# Reshaping a nanobody against dihydroneopterin aldolase

The target is 7,8-dihydroneopterin aldolase from Bacteroidota, an enzyme of folate biosynthesis. The site is a largely helical surface where nonpolar side chains lie among polar and charged ones.

Target sequence: MAKHTIEVNGIKCYSFHGCLVEEEKIGGHYTVNVSIVTNFEKSFKSDELKDTVDYVSINAIVKSEMDIRSKLIEHVGHRIIKRLKQEIKGIQSSKVKIIKHTPPIGGDVDDVAIIIEE

Starting nanobody: DVQLVESGGGLVQAGGSLGLSCAASGTTIRGNIVGWYRQAPGKQREMVATSTSDGETYYADSAKGRFTISRDNAKNTVYLQMNSLKPEDTAVYYCNYVKILSSSNGDVYWGQGTQVTVSS

Structure prediction before any mutation:
């Protein structure tokens, strides 16, 4: 079976995830990258959007779910993966990376990231 | 600027039906993504139905076969028809709108919510 990859990278979100009060009240900056393994062989010939993965829908899923607060970014990542599986046709596998910039974890840390692949 | 106003919520008996609407202003829903979410007491807000920019529709498992999302681009309005309602459908229902700015960027908007209460 042919395996083709589509990536939607650099989805910028201002979100309120985390266990701390300031995270819930003030929020923070996040970047989400999505990678989808699929088969878009049909679109090679048809040149039709309906025959490939809808990048705009991927973006909308990420933005809407990231706008709903979770204490753990792993929980948000799981919600995103579940919606991708349900709403993006032809997924063989998907990978979501959520990057939390300037995390409030002592020291001079640029970011913390989680990756969920299913 | 962008405003989403839900209406149609209320009290309904189990097994009944209810239609929700969401009027958008300051934007055009045509070509953008719209949806309905709900938040039950003590639970996280969750997707119920979504309508993509090209008109495809998707539903949460709990809503399939009972709920129908639709839109009227001329009236700039999104609808949710809810049939065979159950007490577990009791929640505040929110209109969701993603204004597409690019393939990897968009603005998310929410309405104020409308209460749906399903009594046994």
């Amino acid at each position: 079976m042919a395996k083709h990859t589509i990536e939607v990278n650099g989805i910028k979100c201002y979100s309120f995830h985390g266990c701390l009060v300031e995270e819930e009240k003030i929020g923070g900056h996040y970047t989400v990258n999505v990678s989808i393994v699929t088969n878009f062989e049909k679109s090679f010939k048809s040149d039709e959007l309906k025959d490939t993965v809808d990048y705009v829908s991927i973006n909308a899923i990420v933005k809407s779910e990231m706008d709903i607060r979770s204490k753990l970014i792993e929980h948000v990542g799981h919600r995103i993966i579940k919606r991708l599986k349900q709403e993006i046709k032809g997924i063989q596998s998907s990978k979501v990376k959520i990057i939390k910039h300037t995390p409030p974890i002592g020291g001079d840390v640029d970011d913390v990231a989680i990756i969920i692949e299913e | 600027d962008v405003q989403l106003v839900e209406s149609g919520g209320g009290l309904v008996q189990a097994g009944g039906s209810l239609g929700l609407s969401c009027a958008a202003s300051g934007t055009t829903i045509r070509g953008n993504i719209v949806g309905w979410y709900r938040q039950a007491p003590g639970k996280q807000r969750e997707m119920v139905a979504t309508s993509t920019s090209d008109g495809e529709t998707y539903y949460a498992d709990s809503a399939k076969g009972r709920f129908t999302i639709s839109r009227d681009n001329a009236k700039n309005t999104v609808y949710l028809q809810m049939n065979s309602l159950k007490p577990e459908d009791t929640a505040v229902y929110y209109c969701n709108y993603v204004k597409i700015l690019s393939s990897s960027n968009g603005d998310v908007y929410w309405g104020q919510g409308t209460q749906v209460t399903v009594s046994s």

All structures and binding effects here come from computation, not measurement. Numbering is sequential along each chain and follows no antibody scheme. Substitutions are always in the nanobody, and each candidate is compared with the parent, the best design so far.

## CDR3 and the neighbouring CDR2

The first candidate changes Ser104 to Asn and Gly106 to Glu in CDR3. Ser104 only grazes the target, while the Gly106 backbone hydrogen-bonds to target Lys63. The pair is predicted to be strongly deleterious. No reliable binding arrangement emerges, so contacts cannot explain the loss.

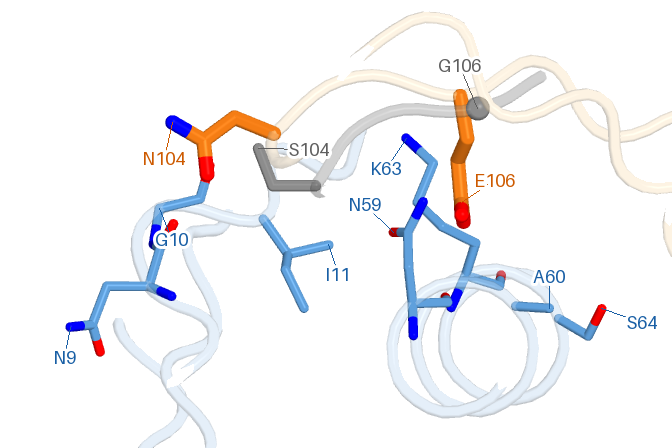
Ser104 to Asn and Gly106 to Glu on the parent's pose, with old side chains gray, new ones orange, and target residues, including Asn59 and Lys63, blue. Dashes in these pictures mark polar contacts in a single prediction; some don't hold up in repeat predictions, and the text doesn't count them.

Next, Ser53 to Val in CDR2 accompanies Val108 to Phe in CDR3. Ser53 has no stable partner, and Val108 rests against target Lys63 and Asp67. This candidate ranks far lower. The nanobody docks differently, with Phe108 on target Lys12, Cys13, Tyr14 and His29, perhaps because the ring fits poorly at the original site.

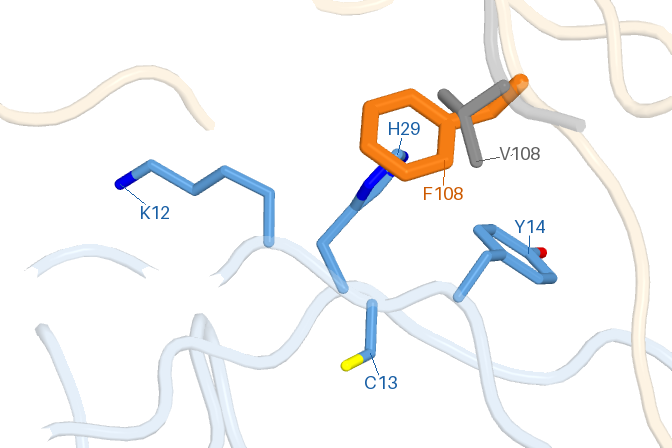
Val108 to Phe by target Lys12, Cys13, Tyr14 and His29, with the parent overlaid on the new pose.

Gly106 to Val, on its own, adds a side chain where only backbone meets target Lys63. The nanobody is predicted to bind more tightly and becomes the parent. Val106 keeps the backbone bond and lies against target Asn59 and Lys63, suggesting that a small branched group fills unused space. Contacts also shift elsewhere: the Ser104 backbone bonds to target Asn59, and nanobody Asp54 no longer sits near the like-charged target Asp54.

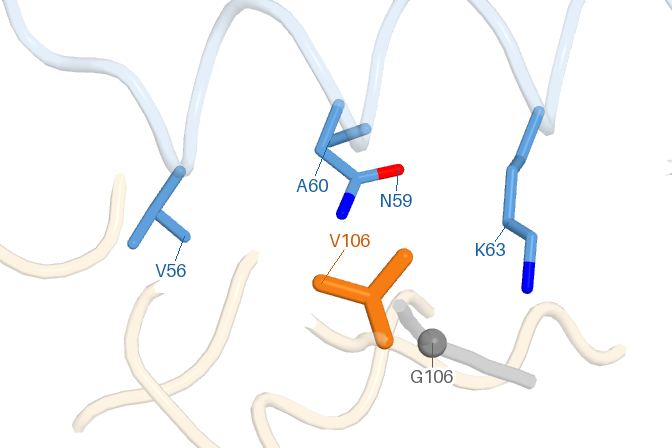
Gly106 to Val beside target Asn59 and Lys63.

Tyr58 to Thr removes a CDR2 ring that touches target Glu87 and hydrogen-bonds to its backbone. The predicted effect is neutral, and the parent stays. Thr58 loses the bond but contacts target Gln86 and Glu87, so the ring appears dispensable.

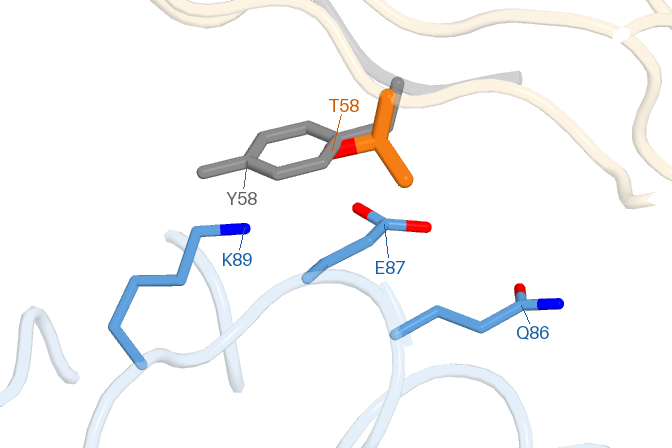
Tyr58 to Thr near target Gln86 and Glu87.

Ser103 to Phe enlarges a CDR3 residue that brushes target Tyr55 and Val56. The ranking hardly moves, and the substitution is not kept. Phe103 meets target Tyr55, but a hydrogen bond from nanobody Gln44 to target His75 disappears, possibly offsetting the gain.

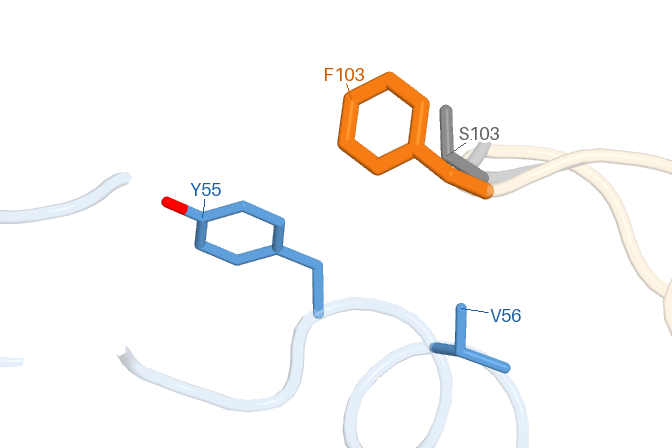
Ser103 to Phe beside target Tyr55 and Val56.

In CDR2, Thr52 to Tyr comes with Ser53 to Arg. Thr52 scarcely reaches target Ser57, and Ser53 holds no lasting contact. Together they are predicted to stabilize the complex, and both are carried forward. Tyr52 lies against target Ser57 and Glu87, hydrogen-bonding to the latter. Arg53 forms a salt bridge with target Asp54 and touches Val56, while nanobody Thr50 gains a bond to target Arg83. The longer side chains probably help by reaching the acidic groups, though their contributions cannot be separated.

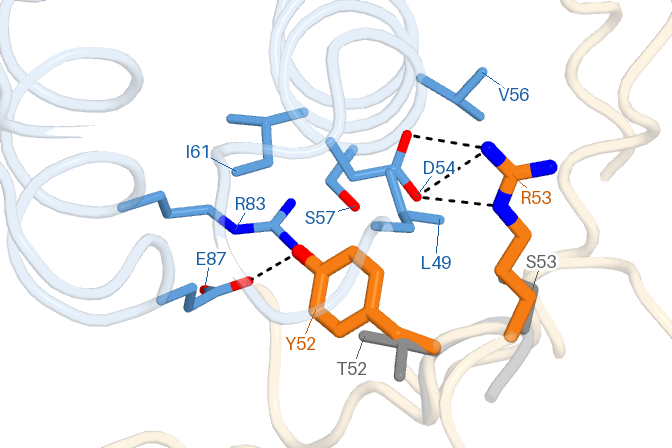
Thr52 to Tyr and Ser53 to Arg among target Asp54, Val56, Ser57 and Glu87.

## Around the target helix from Val56 to Ser64

Tyr52 to Asp and Val106 to Gln alter the residues facing target Ser57 and Glu87, and Asn59 and Lys63, respectively. Predicted binding is much weaker. Asp52 has no steady partner, and its charge may be unwelcome near target Glu87. Gln106 bonds to the backbone of target Val56 and Ala60 but gives up the bond to Lys63.

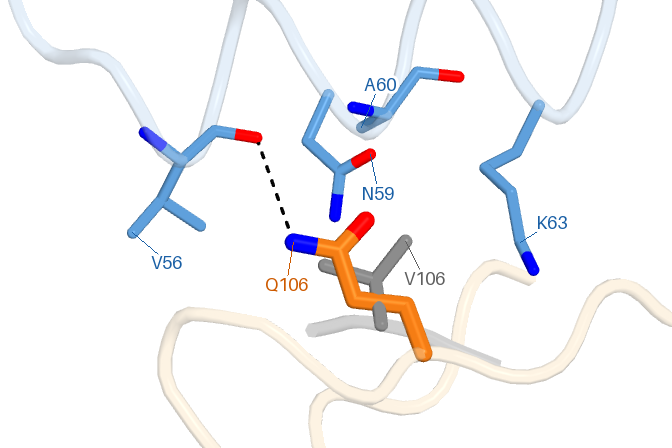
Val106 to Gln beside target Val56, Asn59, Ala60 and Lys63.

Another candidate combines Thr50 to Gln with Val106 to Phe. Thr50 bonds to target Arg83, and Val106 sits on target Asn59 and Lys63. The combination is predicted to destabilize the complex severely. The model finds no dependable pose; crowding by either larger side chain is one possible cause.

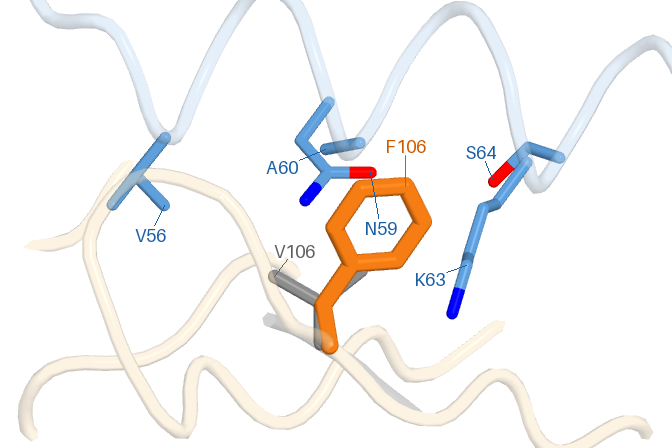
Val106 to Phe on the parent's pose, near target Asn59, Ala60 and Lys63.

Ile33 to Trp puts a large ring in CDR1, where isoleucine skims target Val56, Ser57 and Ala60. It ranks about level with the parent, which is retained. Trp33 covers target Ser57, Ala60 and Ile61, but other contacts go, including those of nanobody Tyr52 with Ser57 and Thr50 with Arg83. The ring seems to trade one set of interactions for another.

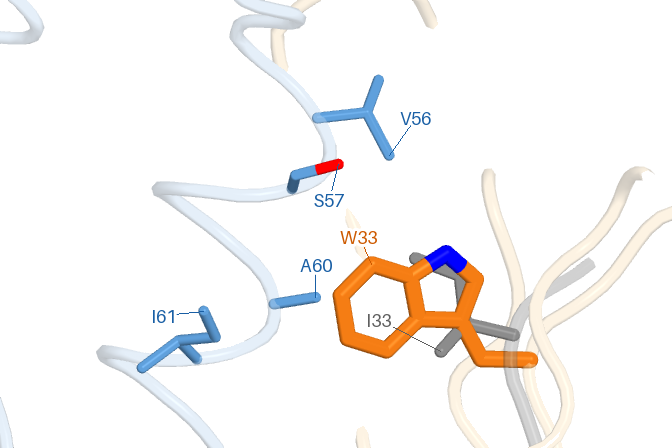
Ile33 to Trp by target Ser57, Ala60 and Ile61.

Val98 to Gln and Val108 to Gln make two CDR3 positions polar. Val98 contacts target Ala60, and Val108 now contacts target Lys63 and Ser64. The candidate ranks lower. Gln98 bonds to the target's Ala60 backbone, and Gln108 to its Asp67 and the backbone of Lys63 and Ser64. These hydrogen bonds may not repay the cost of stripping water from the amides.

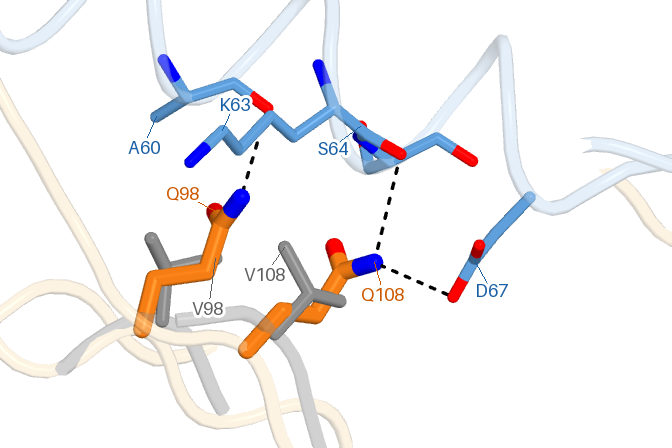
Val98 to Gln and Val108 to Gln along target Ala60, Lys63, Ser64 and Asp67.

Thr50 to Ala removes the hydroxyl by target Arg83, while Val106 to Leu lengthens the side chain on target Asn59 and Lys63. The prediction is strongly deleterious, with no trustworthy pose. Position 106 may have little spare room, but the loss of Thr50 could equally be responsible.

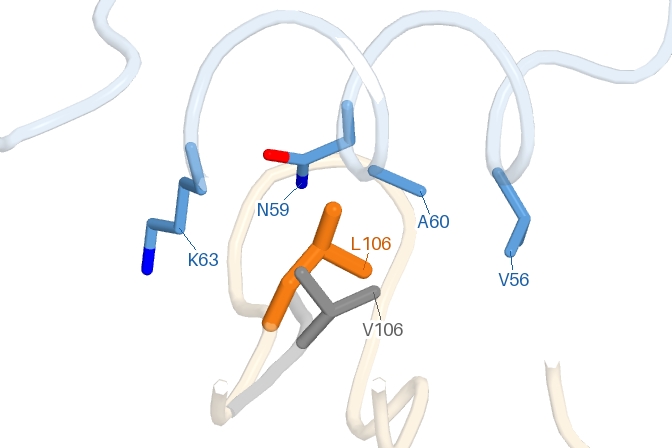
Val106 to Leu on the parent's pose, near target Asn59 and Lys63.

Ile100 to Val shortens a CDR3 contact with target Val56, and Val108 to His brings a ring to target Lys63 and Ser64. This pair ranks far below the parent. Its placement is too uncertain to read contacts from, although the result fits a preference for a compact nonpolar residue at 108.

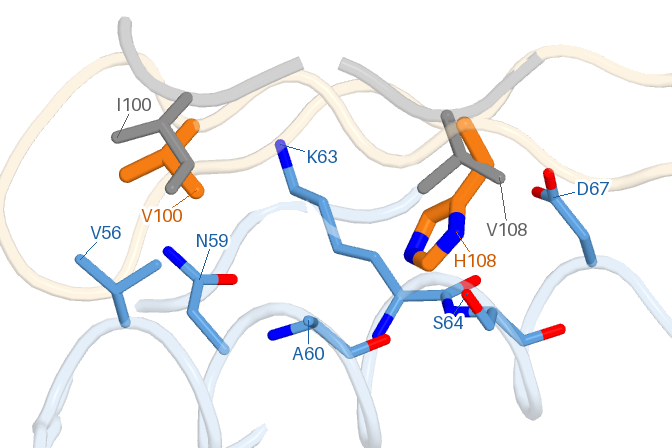
Ile100 to Val and Val108 to His on the parent's pose, by target Val56, Lys63 and Ser64.

## CDR2 and the target's acidic residues

Tyr52 to Arg and Arg53 to Met replace the partners of target Glu87 and Asp54. The nanobody is predicted to bind more weakly. Arg52 bonds to target Ser57 and the Glu87 backbone, while Met53 still touches target Val56. Being uncharged, methionine cannot keep the salt bridge, a likely part of the cost.

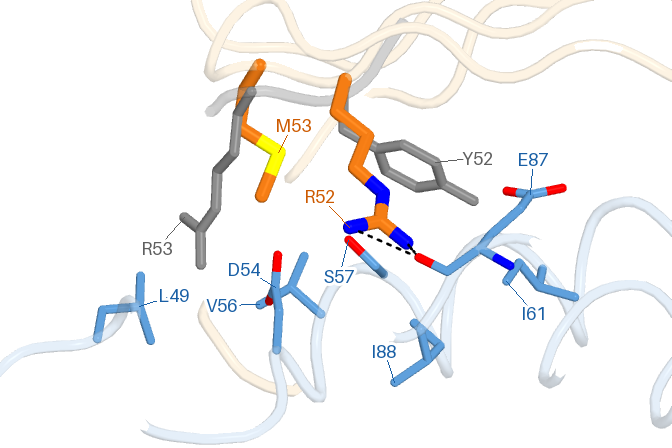
Tyr52 to Arg and Arg53 to Met among target Asp54, Val56, Ser57 and Glu87.

Tyr52 to Ile and Arg53 to Phe make those same partners of target Glu87 and Asp54 nonpolar. A lower ranking follows. Ile52 makes no stable contact, and Phe53 leans on target Val53 and Val56. Such packing apparently does not replace the lost polar pairings.

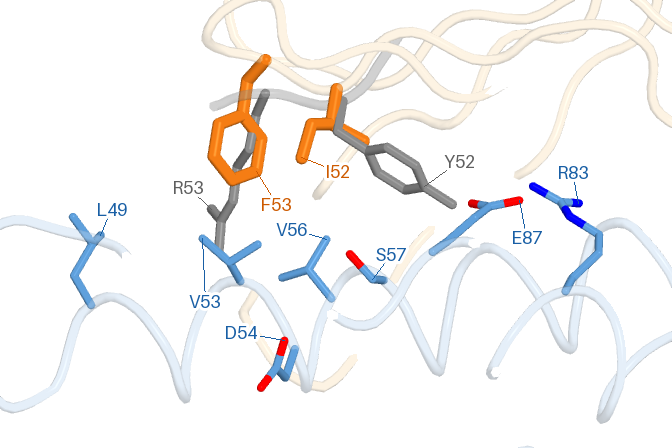
Tyr52 to Ile and Arg53 to Phe near target Val53, Asp54, Val56 and Glu87.

Tyr58 to His changes a ring on target Glu87, and Asn96 to Gln extends a CDR3 residue just within reach of target Ser64. The pair is predicted to be neutral and is not adopted. His58 reproduces tyrosine's contacts. Gln96 bonds to target Ser64 as nanobody Trp110 loses its packing there, perhaps an even exchange.

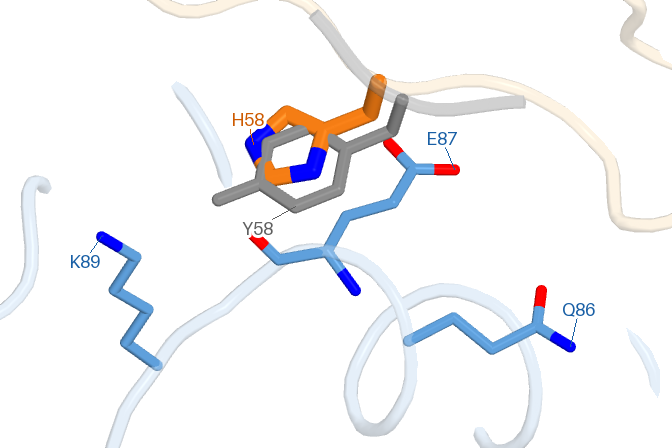
Tyr58 to His beside target Gln86, Glu87 and Lys89.

## CDR3 near target Tyr55 and Val56

Ile100 to Thr is paired with Ser104 to Val. Ile100 rests on target Val56, and the Ser104 backbone bonds to target Asn59. The substitutions are predicted to be beneficial, and both are kept. Val104 retains the backbone bond and adds packing against target Tyr55. Thr100 barely reaches target Val56, but nanobody Ile33 and Val106 now contact it. Better coverage of this nonpolar patch plausibly explains the gain, though neither substitution is tested alone.

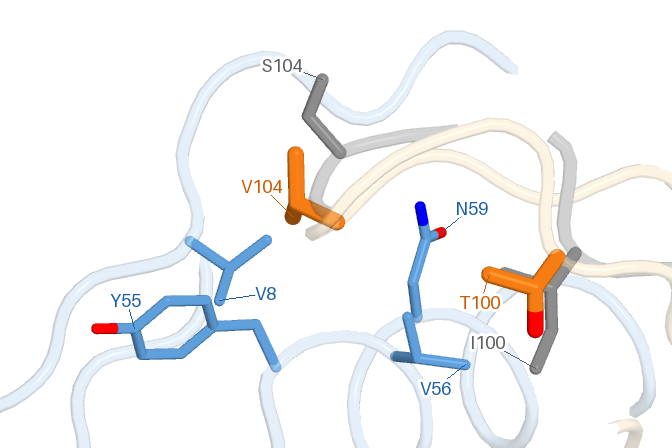
Ile100 to Thr and Ser104 to Val by target Tyr55, Val56 and Asn59.

## The whole interface

This last candidate is the best overall, ranking far higher than the start, with a confidently predicted interface. It carries Thr52 to Tyr, Ser53 to Arg, Ile100 to Thr, Ser104 to Val and Gly106 to Val.

Final nanobody: DVQLVESGGGLVQAGGSLGLSCAASGTTIRGNIVGWYRQAPGKQREMVATSYRDGETYYADSAKGRFTISRDNAKNTVYLQMNSLKPEDTAVYYCNYVKTLSSVNVDVYWGQGTQVTVSS

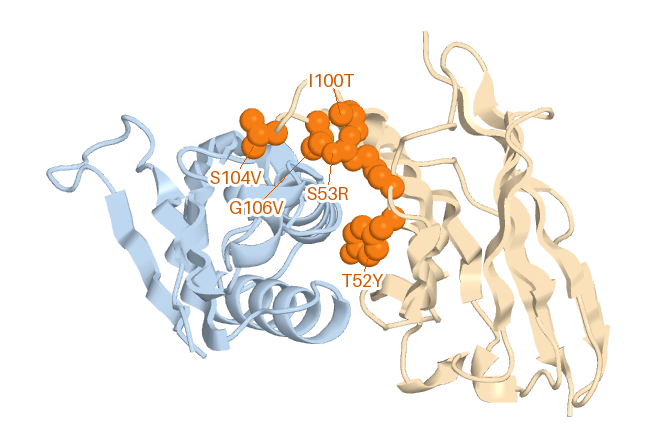
The final complex, with the target pale blue, the nanobody pale orange and the substituted side chains as orange spheres.

The predictions favor compact nonpolar side chains along the target helix: valines at nanobody positions 98, 104, 106 and 108, with backbone bonds to target Asn59 and Lys63 preserved. In CDR2 they favor reach and polar complementarity, with Tyr52 meeting target Glu87, a positive Arg53 meeting target Asp54, and Thr50 bonding to target Arg83. Nanobody framework residues Tyr37, Gln44, Arg45, Met47 and Trp110 hold the target region around Asp67, Ile68, Arg79 and Arg83, but are never varied. Nanobody positions 33, 58, 96 and 103 tolerate the substitutions tried without benefit.

The predictions disfavor larger or polar replacements for the valines at 98, 106 and 108, and replacing Thr50, Tyr52 or Arg53. These cautions all rest on paired substitutions, so the cost at any single position remains uncertain.